# Side chain by side chain: a minibinder for a Micrococcales deacetylase

The target is N-acetyl-1-D-myo-inositol-2-amino-2-deoxy-alpha-D-glucopyranoside deacetylase from Micrococcales: MTGGLLAVHAHPDDESLATGALLATWAAAGRPVTVVTCTRGERGEVIGARLAHLEGDGPALAEHRDHELGRALAALGVRDRGYLDTVPGGTERRFEDSGMEWLGTGRAGLPDEVPEGAFVAVGLEEAAERLARVIRSRRPDVVVTYEPDGGYGHPDHVRTHEVTQWAVDFAASRSDETSPAHAVPVVLWSVQGRLALRRGLRALGDDAVVAALGSLHADLELPDPAGELPSVAVPDDEIDVEVDVLPVRDRLLDALRAHATQVQAIRAVDGDRGLVACYALSNRVLAPVLPTEAYRRGPGGSGTDVVWPAGVRPVT

The starting design is a 68-residue minibinder: SFEAILEKYPRYAGIAYYIMRMVEFSGHPFEENRLRLEAEMERNKGEPRLVAFLRDMLEEVRRWFESR

Computed backbone of the complex, before any changes:
């Protein structure tokens, strides 16, 4: 029951993209890992002509992405997973992908018309109590989710962050009919170090990456490594925990490959200082897998010491 | 006052601290924080005590911005 990790994410693919090395490392240590997903990604874009008909068909896409998620988590070594809306503690209803709209400042926001079943429309206390039941029953040492701005402001990421922070508090201060209260020792927020990210972005044009992608490299857009960074990028001295990616890279890349509607152009890259792999999302912009996953400690943890598995390092 | 909110709503004390930390951390202007809190009040309109807490928190956030 102790020594567990709980990760909470908005859409199928986020668990691998943001926390895949942490998940795989924890699972490889033989410790409990649970992943809660808040929606089924019904409004996601779809990569590739073969499955393009799923885009815009919410129920069909949700079903397909559920299979992708199952395979991705299996690749990471995670067997304990579920959707937030399947946890008792509220009205019987589905929590659906809320969608987003660009606000013209590089940040996402809610669209003018929010879908009726949208996750962001679920009352915060209801969603947080459902998640708190998971926390109380699994009794994790570590809970991980997005940082407060959700990376670039996607409404479901921001909402997932809010729900998780409330749930950690509710779990620590409340019991339910099956489980006593549980004070989570550590809360983690997925972040990226600014300097590490700039090095990774620069590295996407290196000979090692060109070699790994071959002719596909010319077909993808390179980001501007000197450009504006996403809000998830924080000063490197604000990172509290790091996870080595290379020891679990093969598991991580297999998980990304399982998300075939969401992730493409996946290649391992050896001998580069800035990255250990690359990929692209539906926008065809090349992105790095950095040598370490980075995390900040969030508020709400009890502060009780935890035993970190090999490959997870607190940074003092 | 923030202390008064903690005494009035012990059930939400941890959330009160969380809200104030996020207001400071995010750097968002008052208007954005106001809109987020008001939207949450609307989503929870069937929960009068939670709405009352959020309304009192909005006033505390307003005071925080006015004191800067």
């Amino acid at each position: 029951m102790t020594g567990g990790l709980l990760a909470v994410h908005a859409h199928p693919d986020d668990e691998s993209l943001a926390t895949g090395a942490l998940l795989a490392t924890w699972a490889a240590a033989g410790r409990p890992v649970t992943v809660v997903t808040c929606t089924r990604g019904e409004r996601g874009e779809v990569i590739g002509a073969r499955l393009a008909h799923l885009e815009g068909d919410g129920p069909a896409l949700a079903e397909h992405r559920d299979h992708e998620l199952g395979r991705a988590l299996a690749a990471l070594g995670v067997r304990d997973r579920g959707y937030l809306d399947t946890v008792p503690g509220g009205t019987e209803r589905r929590f659906e992908d809320s969608g987003m709209e660009w606000l013209g400042t590089g940040r996402a926001g809610l669209p003018d018309e929010v879908p009726e079943g949208a996750f962001v429309a679920v009352g915060l206390e209801e969603a947080a109590e459902r998640l708190a039941r998971v926390i109380r029953s699994r009794r994790p040492d570590v809970v991980v989710t997005y940082e407060p701005d959700g990376g670039y402001g996607h409404p479901d990421h921001v909402r997932t962050h809010e729900v998780t922070q409330w749930a950690v508090d509710f779990a620590a201060s409340r019991s339910d009919e099956t489980s006593p209260a549980h004070a989570v020792p550590v809360v983690l927020w997925s972040v990226q170090g600014r300097l590490a990210l700039r090095r990774g972005l620069r590295a996407l044009g290196d000979d090692a990456v060109v070699a790994a992608l071959g002719s596909l490299h010319a077909d993808l857009e390179l980001p501007d490594p000197a450009g504006e960074l996403p809000s998830v990028a924080v000063p490197d001295d604000e990172i509290d925990v790091e996870v080595d990616v290379l020891p679990v890279r093969d598991r991580l890349l297999d998980a990304l490959r399982a998300h075939a509607t969401q992730v493409q152009a996946i290649r391992a890259v050896d001998g580069d200082r800035g990255l250990v792999a690359c990929y692209a999302l539906s926008n065809r912009v090349l992105a790095p897998v950095l040598p370490t996953e980075a995390y900040r400690r969030g508020p709400g943890g009890s502060g009780t010491d935890v035993v970190w598995p090999a490959g997870v390092r607190p940074v003092t | 006052s923030f202390e008064a909110i903690l005494e009035k709503y012990p059930r939400y004390a941890g959330i009160a601290y969380y809200i104030m930390r996020m207001v400071e951390f995010s750097g968002h202007p008052f208007e954005e924080n106001r809109l987020r809190l008001e939207a949450e009040m609307e989503r929870n309109k069937g929960e009068p005590r939670l709405v009352a807490f959020l309304r009192d928190m909005l006033e505390e956030v307003r005071r925080w911005f006015e004191s800067r």

The site on the target is largely helical. Trp166 and Phe170 offer aromatic surface beside Asp169, with Arg174 on the following loop. The stretch from Val120 to Glu126 exposes backbone groups near Arg159, while Pro148, Asp149 and Pro299 contribute from other loops.

All structures and outcomes here are computed rather than measured, so real binding may differ. Each step makes one or two swaps in the parent sequence, the best design so far.

## 1. What happens on changing Leu50 to Ala?

Leu50, in the binder's fourth helix, rests against the target's Trp166. The variant ranks better and becomes the parent sequence. Ala50 makes no lasting contact, but the binder's Tyr12 now meets target Phe170, and its Asn44 hydrogen-bonds to the backbone of target Glu125. Removing bulk may let these neighbors settle closer.

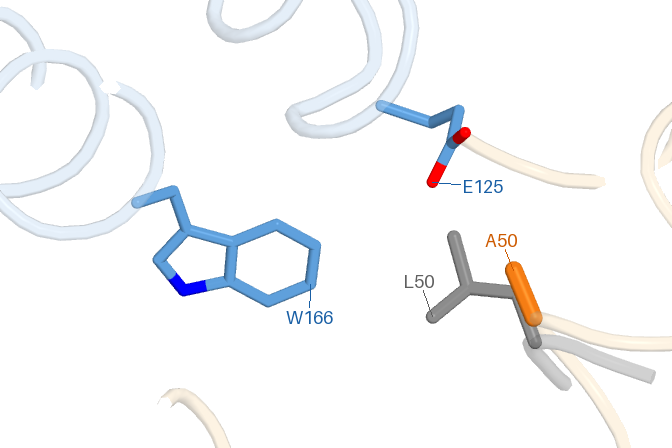
Leu50 to Ala, with the old side chain in gray, the new one in orange, and target Glu125 and Trp166 in blue. Only one of the repeated predictions is pictured each time, with dashes for its possible hydrogen bonds; the discussion ignores those that don't recur across predictions.

## 2. How do Gly14 to Lys and Arg43 to His fare together?

Gly14, in the binder's second helix, grazes target Asp169. Arg43, in the third, hydrogen-bonds to the target's Val120 backbone and lies against Ala121 and the similarly charged Arg159. The pair ranks far worse, and the binder cannot be placed reliably. Crowding at position 14 or the loss of arginine's contacts could be responsible.

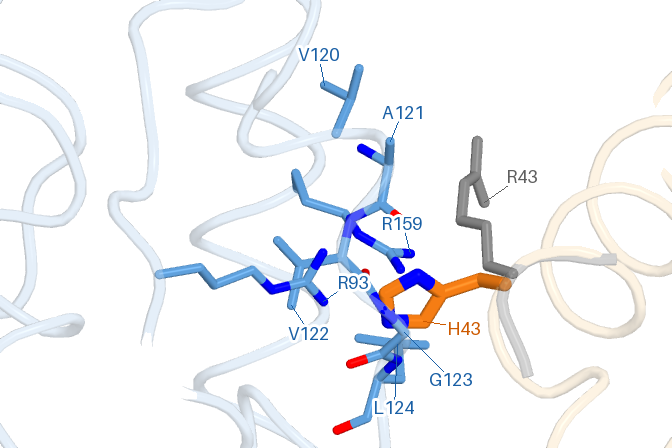
Arg43 to His, laid onto the parent's pose, near target Val120, Ala121 and Arg159.

## 3. What about Gly14 to Asn alone?

This swap adds a modest polar side chain where glycine skims the target's Asp169. Predicted affinity decreases sharply, and no dependable complex emerges. The helix probably passes too close to the target to leave room for a side chain, which would also fit the lysine result.

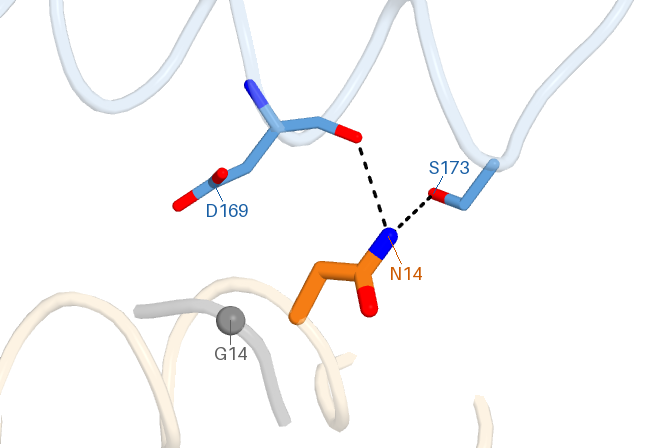
Gly14 to Asn beside target Asp169 and Ser173.

## 4. What does Ile15 to Gln do?

Ile15, in the binder's second helix, sits against target Trp166, Asp169 and Phe170. The variant ranks about the same and is not kept. Glutamine still touches the aromatic rings and hydrogen-bonds to Trp166's backbone, while binder Arg43 loses its bond to target Val120. Gains and losses may cancel.

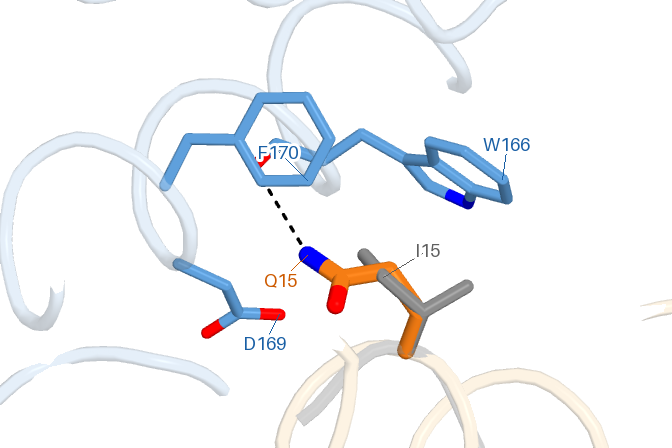
Ile15 to Gln among target Trp166, Asp169 and Phe170.

## 5. How does Arg11 to Val compare?

The binder's loop residue Arg11 forms a salt bridge with target Glu125, but also lies against the positive Arg174. Predicted affinity is essentially unchanged, so the parent sequence stays. Valine only brushes the target's Ser173 and Arg174, and plausibly sheds an attraction and a repulsion together.

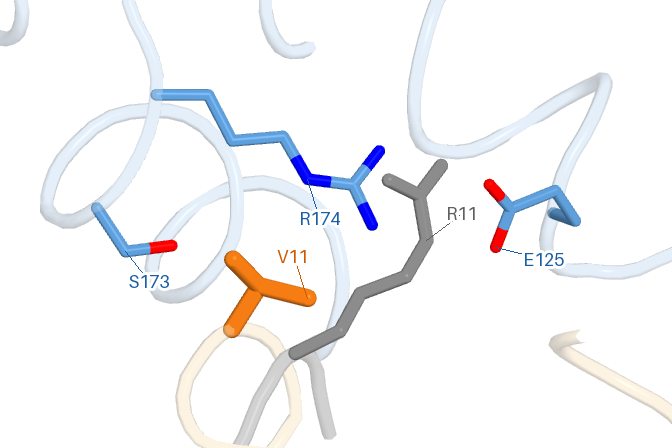
Arg11 to Val with target Glu125, Ser173 and Arg174.

## 6. What follows from Asn44 to Ser?

Asn44, in the binder's third helix, touches target Gly123 and hydrogen-bonds to the Glu125 backbone. The swap is computed to be unfavorable. Serine makes only glancing contact with target Leu124 and seems too short to replace the amide's bond. A salt bridge appears between binder Arg36 and target Asp149, apparently without making up the loss.

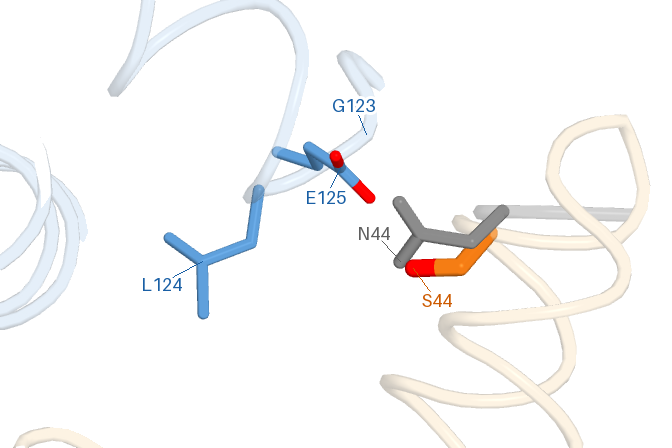
Asn44 to Ser alongside target Gly123, Leu124 and Glu125.

## 7. What comes of pairing Arg21 to Trp with Glu40 to Ala?

Arg21, in the binder's second helix, contacts target Pro299. Glu40, in the third, nestles against target Leu124, hydrogen-bonds to its backbone and forms a salt bridge with Arg159. This design is predicted to bind far worse, and its position on the target is uncertain. Losing glutamate's polar contacts is a likely cause, though the bulky tryptophan may contribute.

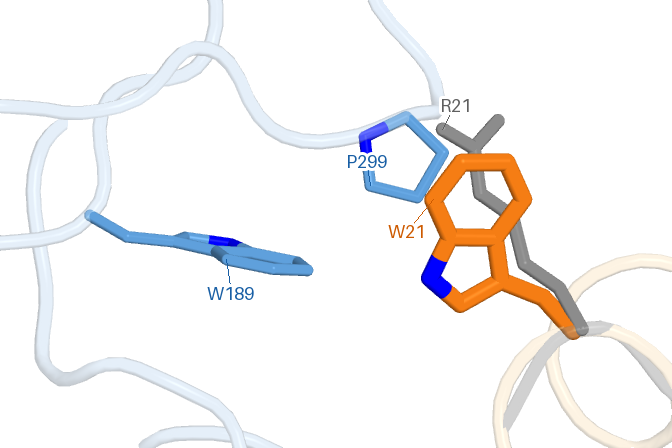
Arg21 to Trp, laid onto the parent's pose, near target Trp189 and Pro299.

## 8. And Met22 to Phe with Glu40 to Arg?

Met22, in the binder's second helix, leans on target Pro148, while Glu40 engages target Leu124 and Arg159. The combination is computed to be strongly unfavorable, with no trustworthy binding geometry. Arginine would put a positive charge beside Arg159, but that effect cannot be separated from the phenylalanine's.

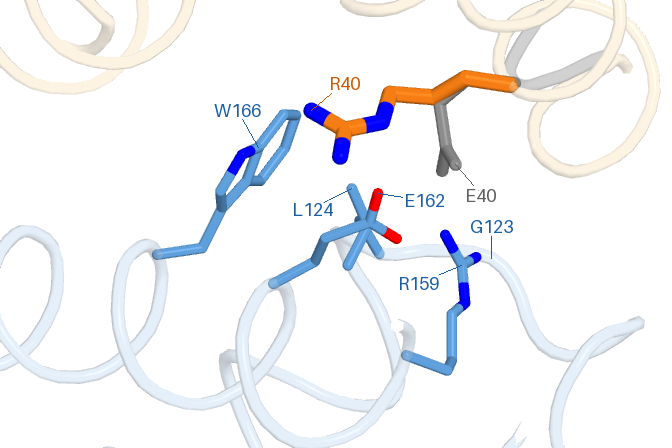
Glu40 to Arg, laid onto the parent's pose, near target Leu124, Arg159 and Glu162.

## 9. What is the effect of Ile15 to Val?

This swap trims one carbon from the side chain touching target Trp166, Asp169 and Phe170. Predicted affinity increases greatly, and Val15 joins Ala50 in the parent sequence. Valine keeps the aromatic contacts, and its backbone now hydrogen-bonds to Asp169. Elsewhere, binder Ala50 reaches target Glu125, while binder Arg11 loses its salt bridge to that residue. The shorter side chain probably lets the helix seat more snugly.

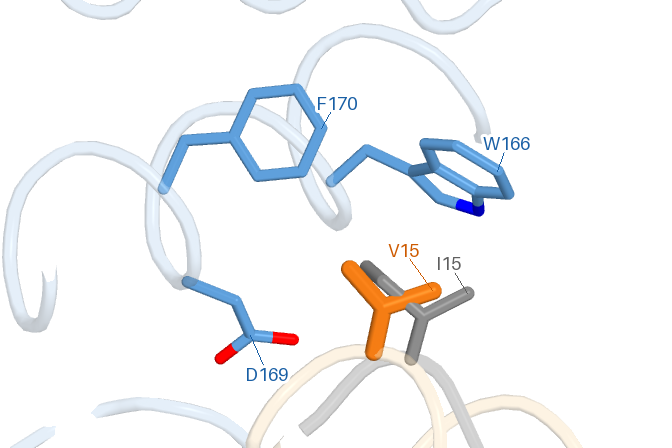
Ile15 to Val among target Trp166, Asp169 and Phe170.

## 10. How does Asn44 to Ser fare with Val15 in place?

Binder Asn44 now hydrogen-bonds to the target backbone at Leu124 as well as Glu125, and still touches Gly123. The serine variant ranks far worse. It scarcely reaches Gly123 and Leu124, suggesting that asparagine's backbone bonds matter even more in this arrangement.

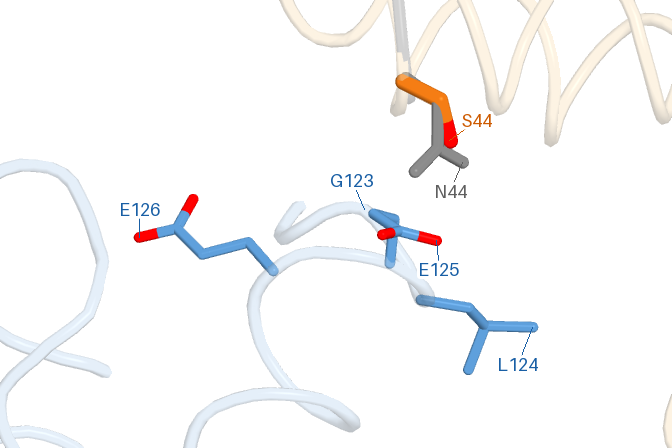
Asn44 to Ser along the target stretch from Gly123 to Glu126.

## 11. What do Arg11 to Asp and Phe25 to Arg do together?

Binder Arg11 touches target Arg174 and makes a backbone hydrogen bond with it, despite their like charges. Phe25, in the binder's second helix, has no persistent contact at this point. The pair is predicted to bind better, and both swaps enter the parent sequence.

Asp11 forms a salt bridge with Arg174 and a backbone hydrogen bond to target Ser173. Arg25 lies on target Pro148 and pairs with Asp149. The binder's Tyr12 and Gly14 also gain hydrogen bonds, to Arg174 and Asp169 respectively. Better charge matching is a plausible explanation, but neither swap can be credited alone.

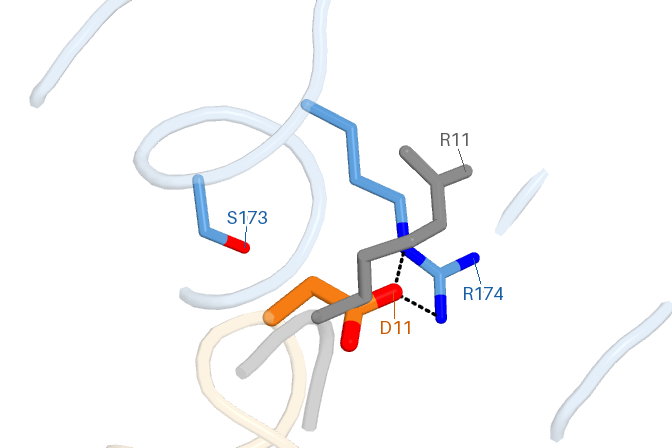
Arg11 to Asp beside target Ser173 and Arg174.

## 12. Where does Glu47 to Gln rank?

Glu47, on a binder loop, touches the target's Glu125, bringing negative charges together. The variant ranks roughly level with the parent sequence and is set aside. Glutamine preserves the contact without the charge, so the repulsion may cost little here.

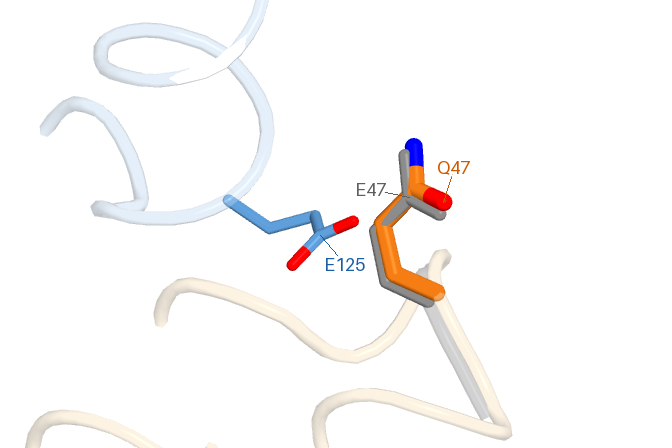
Glu47 to Gln next to target Glu125.

## 13. What happens with Val15 to Asn?

Binder Val15 fits against target Trp166 and Asp169, with its backbone bonded to the latter. Predicted affinity decreases steeply. Asparagine retains only the Trp166 contact, and binder Arg25 loses its salt bridge to target Asp149. Since glutamine matched isoleucine earlier, polarity alone is an unlikely explanation. Valine's compact, branched shape probably matters too.

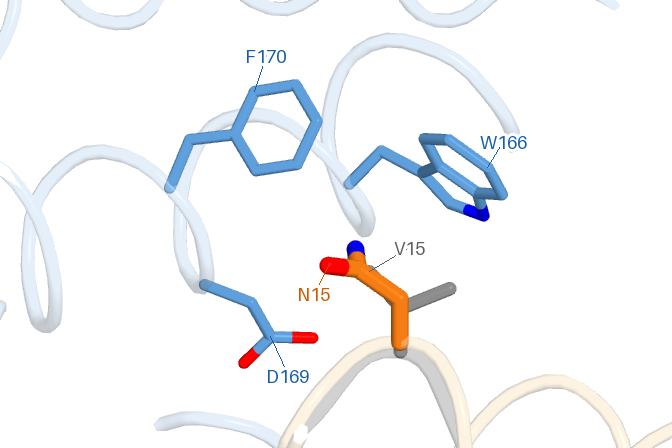
Val15 to Asn among target Trp166, Asp169 and Phe170.

## 14. How does Asn44 to Tyr turn out?

An aromatic side chain replaces the amide that touches target Gly123 and bonds to Glu125's backbone. The design ranks far worse, and no convincing placement is found. Tyrosine is probably too large for a spot where serine seems too short.

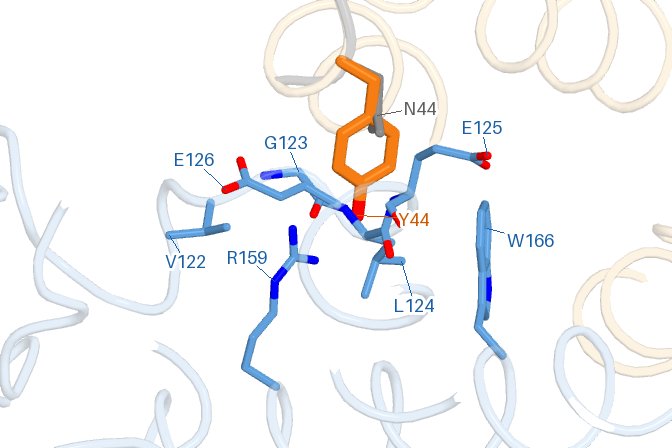
Asn44 to Tyr, laid onto the parent's pose, near target Gly123, Leu124 and Glu125.

## 15. What results from Arg21 to Phe?

Binder Arg21 rests on the target's Pro299. The swap is computed to be about neutral and is not carried forward. Phenylalanine touches target Trp189 as well as Pro299, while binder Tyr12 trades its hydrogen bond to Arg174 for packing against Glu125. The extra aromatic contact seems to bring little net benefit.

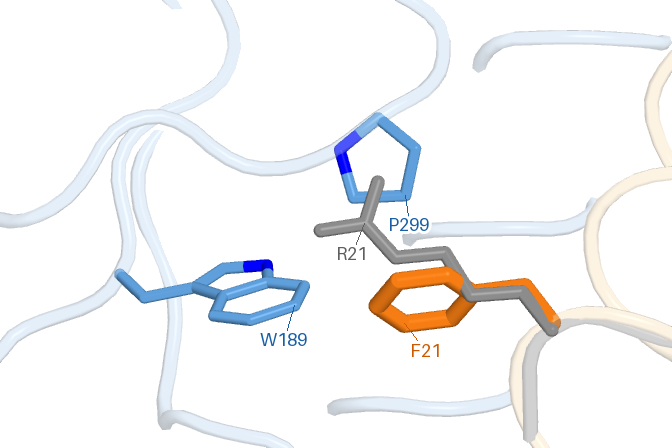
Arg21 to Phe with target Trp189 and Pro299.

## 16. What does Arg25 to Val show?

Binder Arg25 contacts target Pro148 and forms a salt bridge with Asp149. Predicted affinity holds about steady, and arginine stays. Valine has no stable contact with the target, so the salt bridge looks dispensable. The gain in step 11 may therefore owe more to Asp11, although removing Phe25 could also have helped.

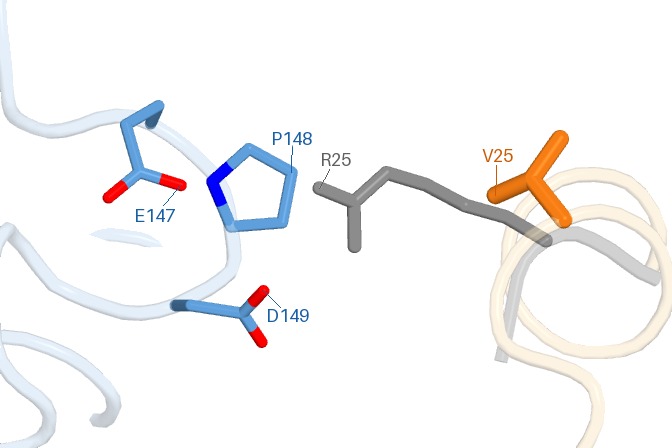
Arg25 to Val near target Glu147, Pro148 and Asp149.

## 17. How does Arg21 to Ser compare?

Here a small polar residue replaces the arginine lying against target Pro299. It ranks much the same, leaving the parent sequence unchanged. Serine does not consistently reach the target, suggesting that this contact contributes little.

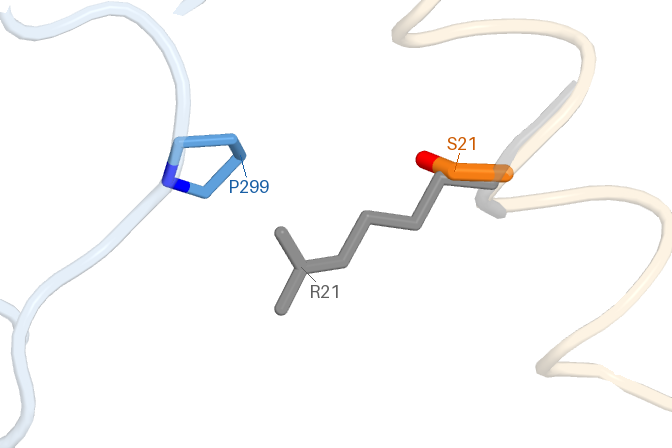
Arg21 to Ser near target Pro299.

## What does this target want from a binder?

The best design overall comes from step 11: SFEAILEKYPDYAGVAYYIMRMVERSGHPFEENRLRLEAEMERNKGEPRAVAFLRDMLEEVRRWFESR

It carries Arg11 to Asp, Ile15 to Val, Phe25 to Arg and Leu50 to Ala. It ranks far better than the start, and its interface is predicted with confidence.

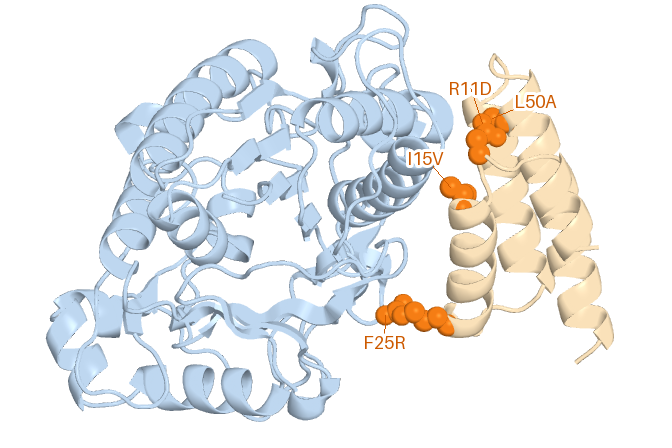
The final complex, with the target in pale blue, the binder in pale orange, and side chains that differ from the start as orange spheres.

The predictions favor small residues facing the target's Trp166 and Asp169: glycine at binder position 14 and valine at 15, whose backbones both bond to Asp169. Alanine is likewise preferred to leucine at 50. The binder's Tyr12, Tyr18 and Leu54 also touch this target helix, but are untested.

Along the target's exposed backbone at Leu124 and Glu125, they favor asparagine at binder position 44. Keeping the binder's Glu40 and Arg43 looks prudent, as does placing aspartate at 11 opposite target Arg174, though that evidence comes from paired swaps. Binder positions 21, 25 and 47 tolerate the single swaps tried.

The changes they discourage are adding a side chain at 14, putting asparagine at 15, and shrinking or enlarging the residue at 44. In these models, a close fit and backbone hydrogen bonds appear to matter more than extra contacts with the target's Pro148 and Pro299 loops.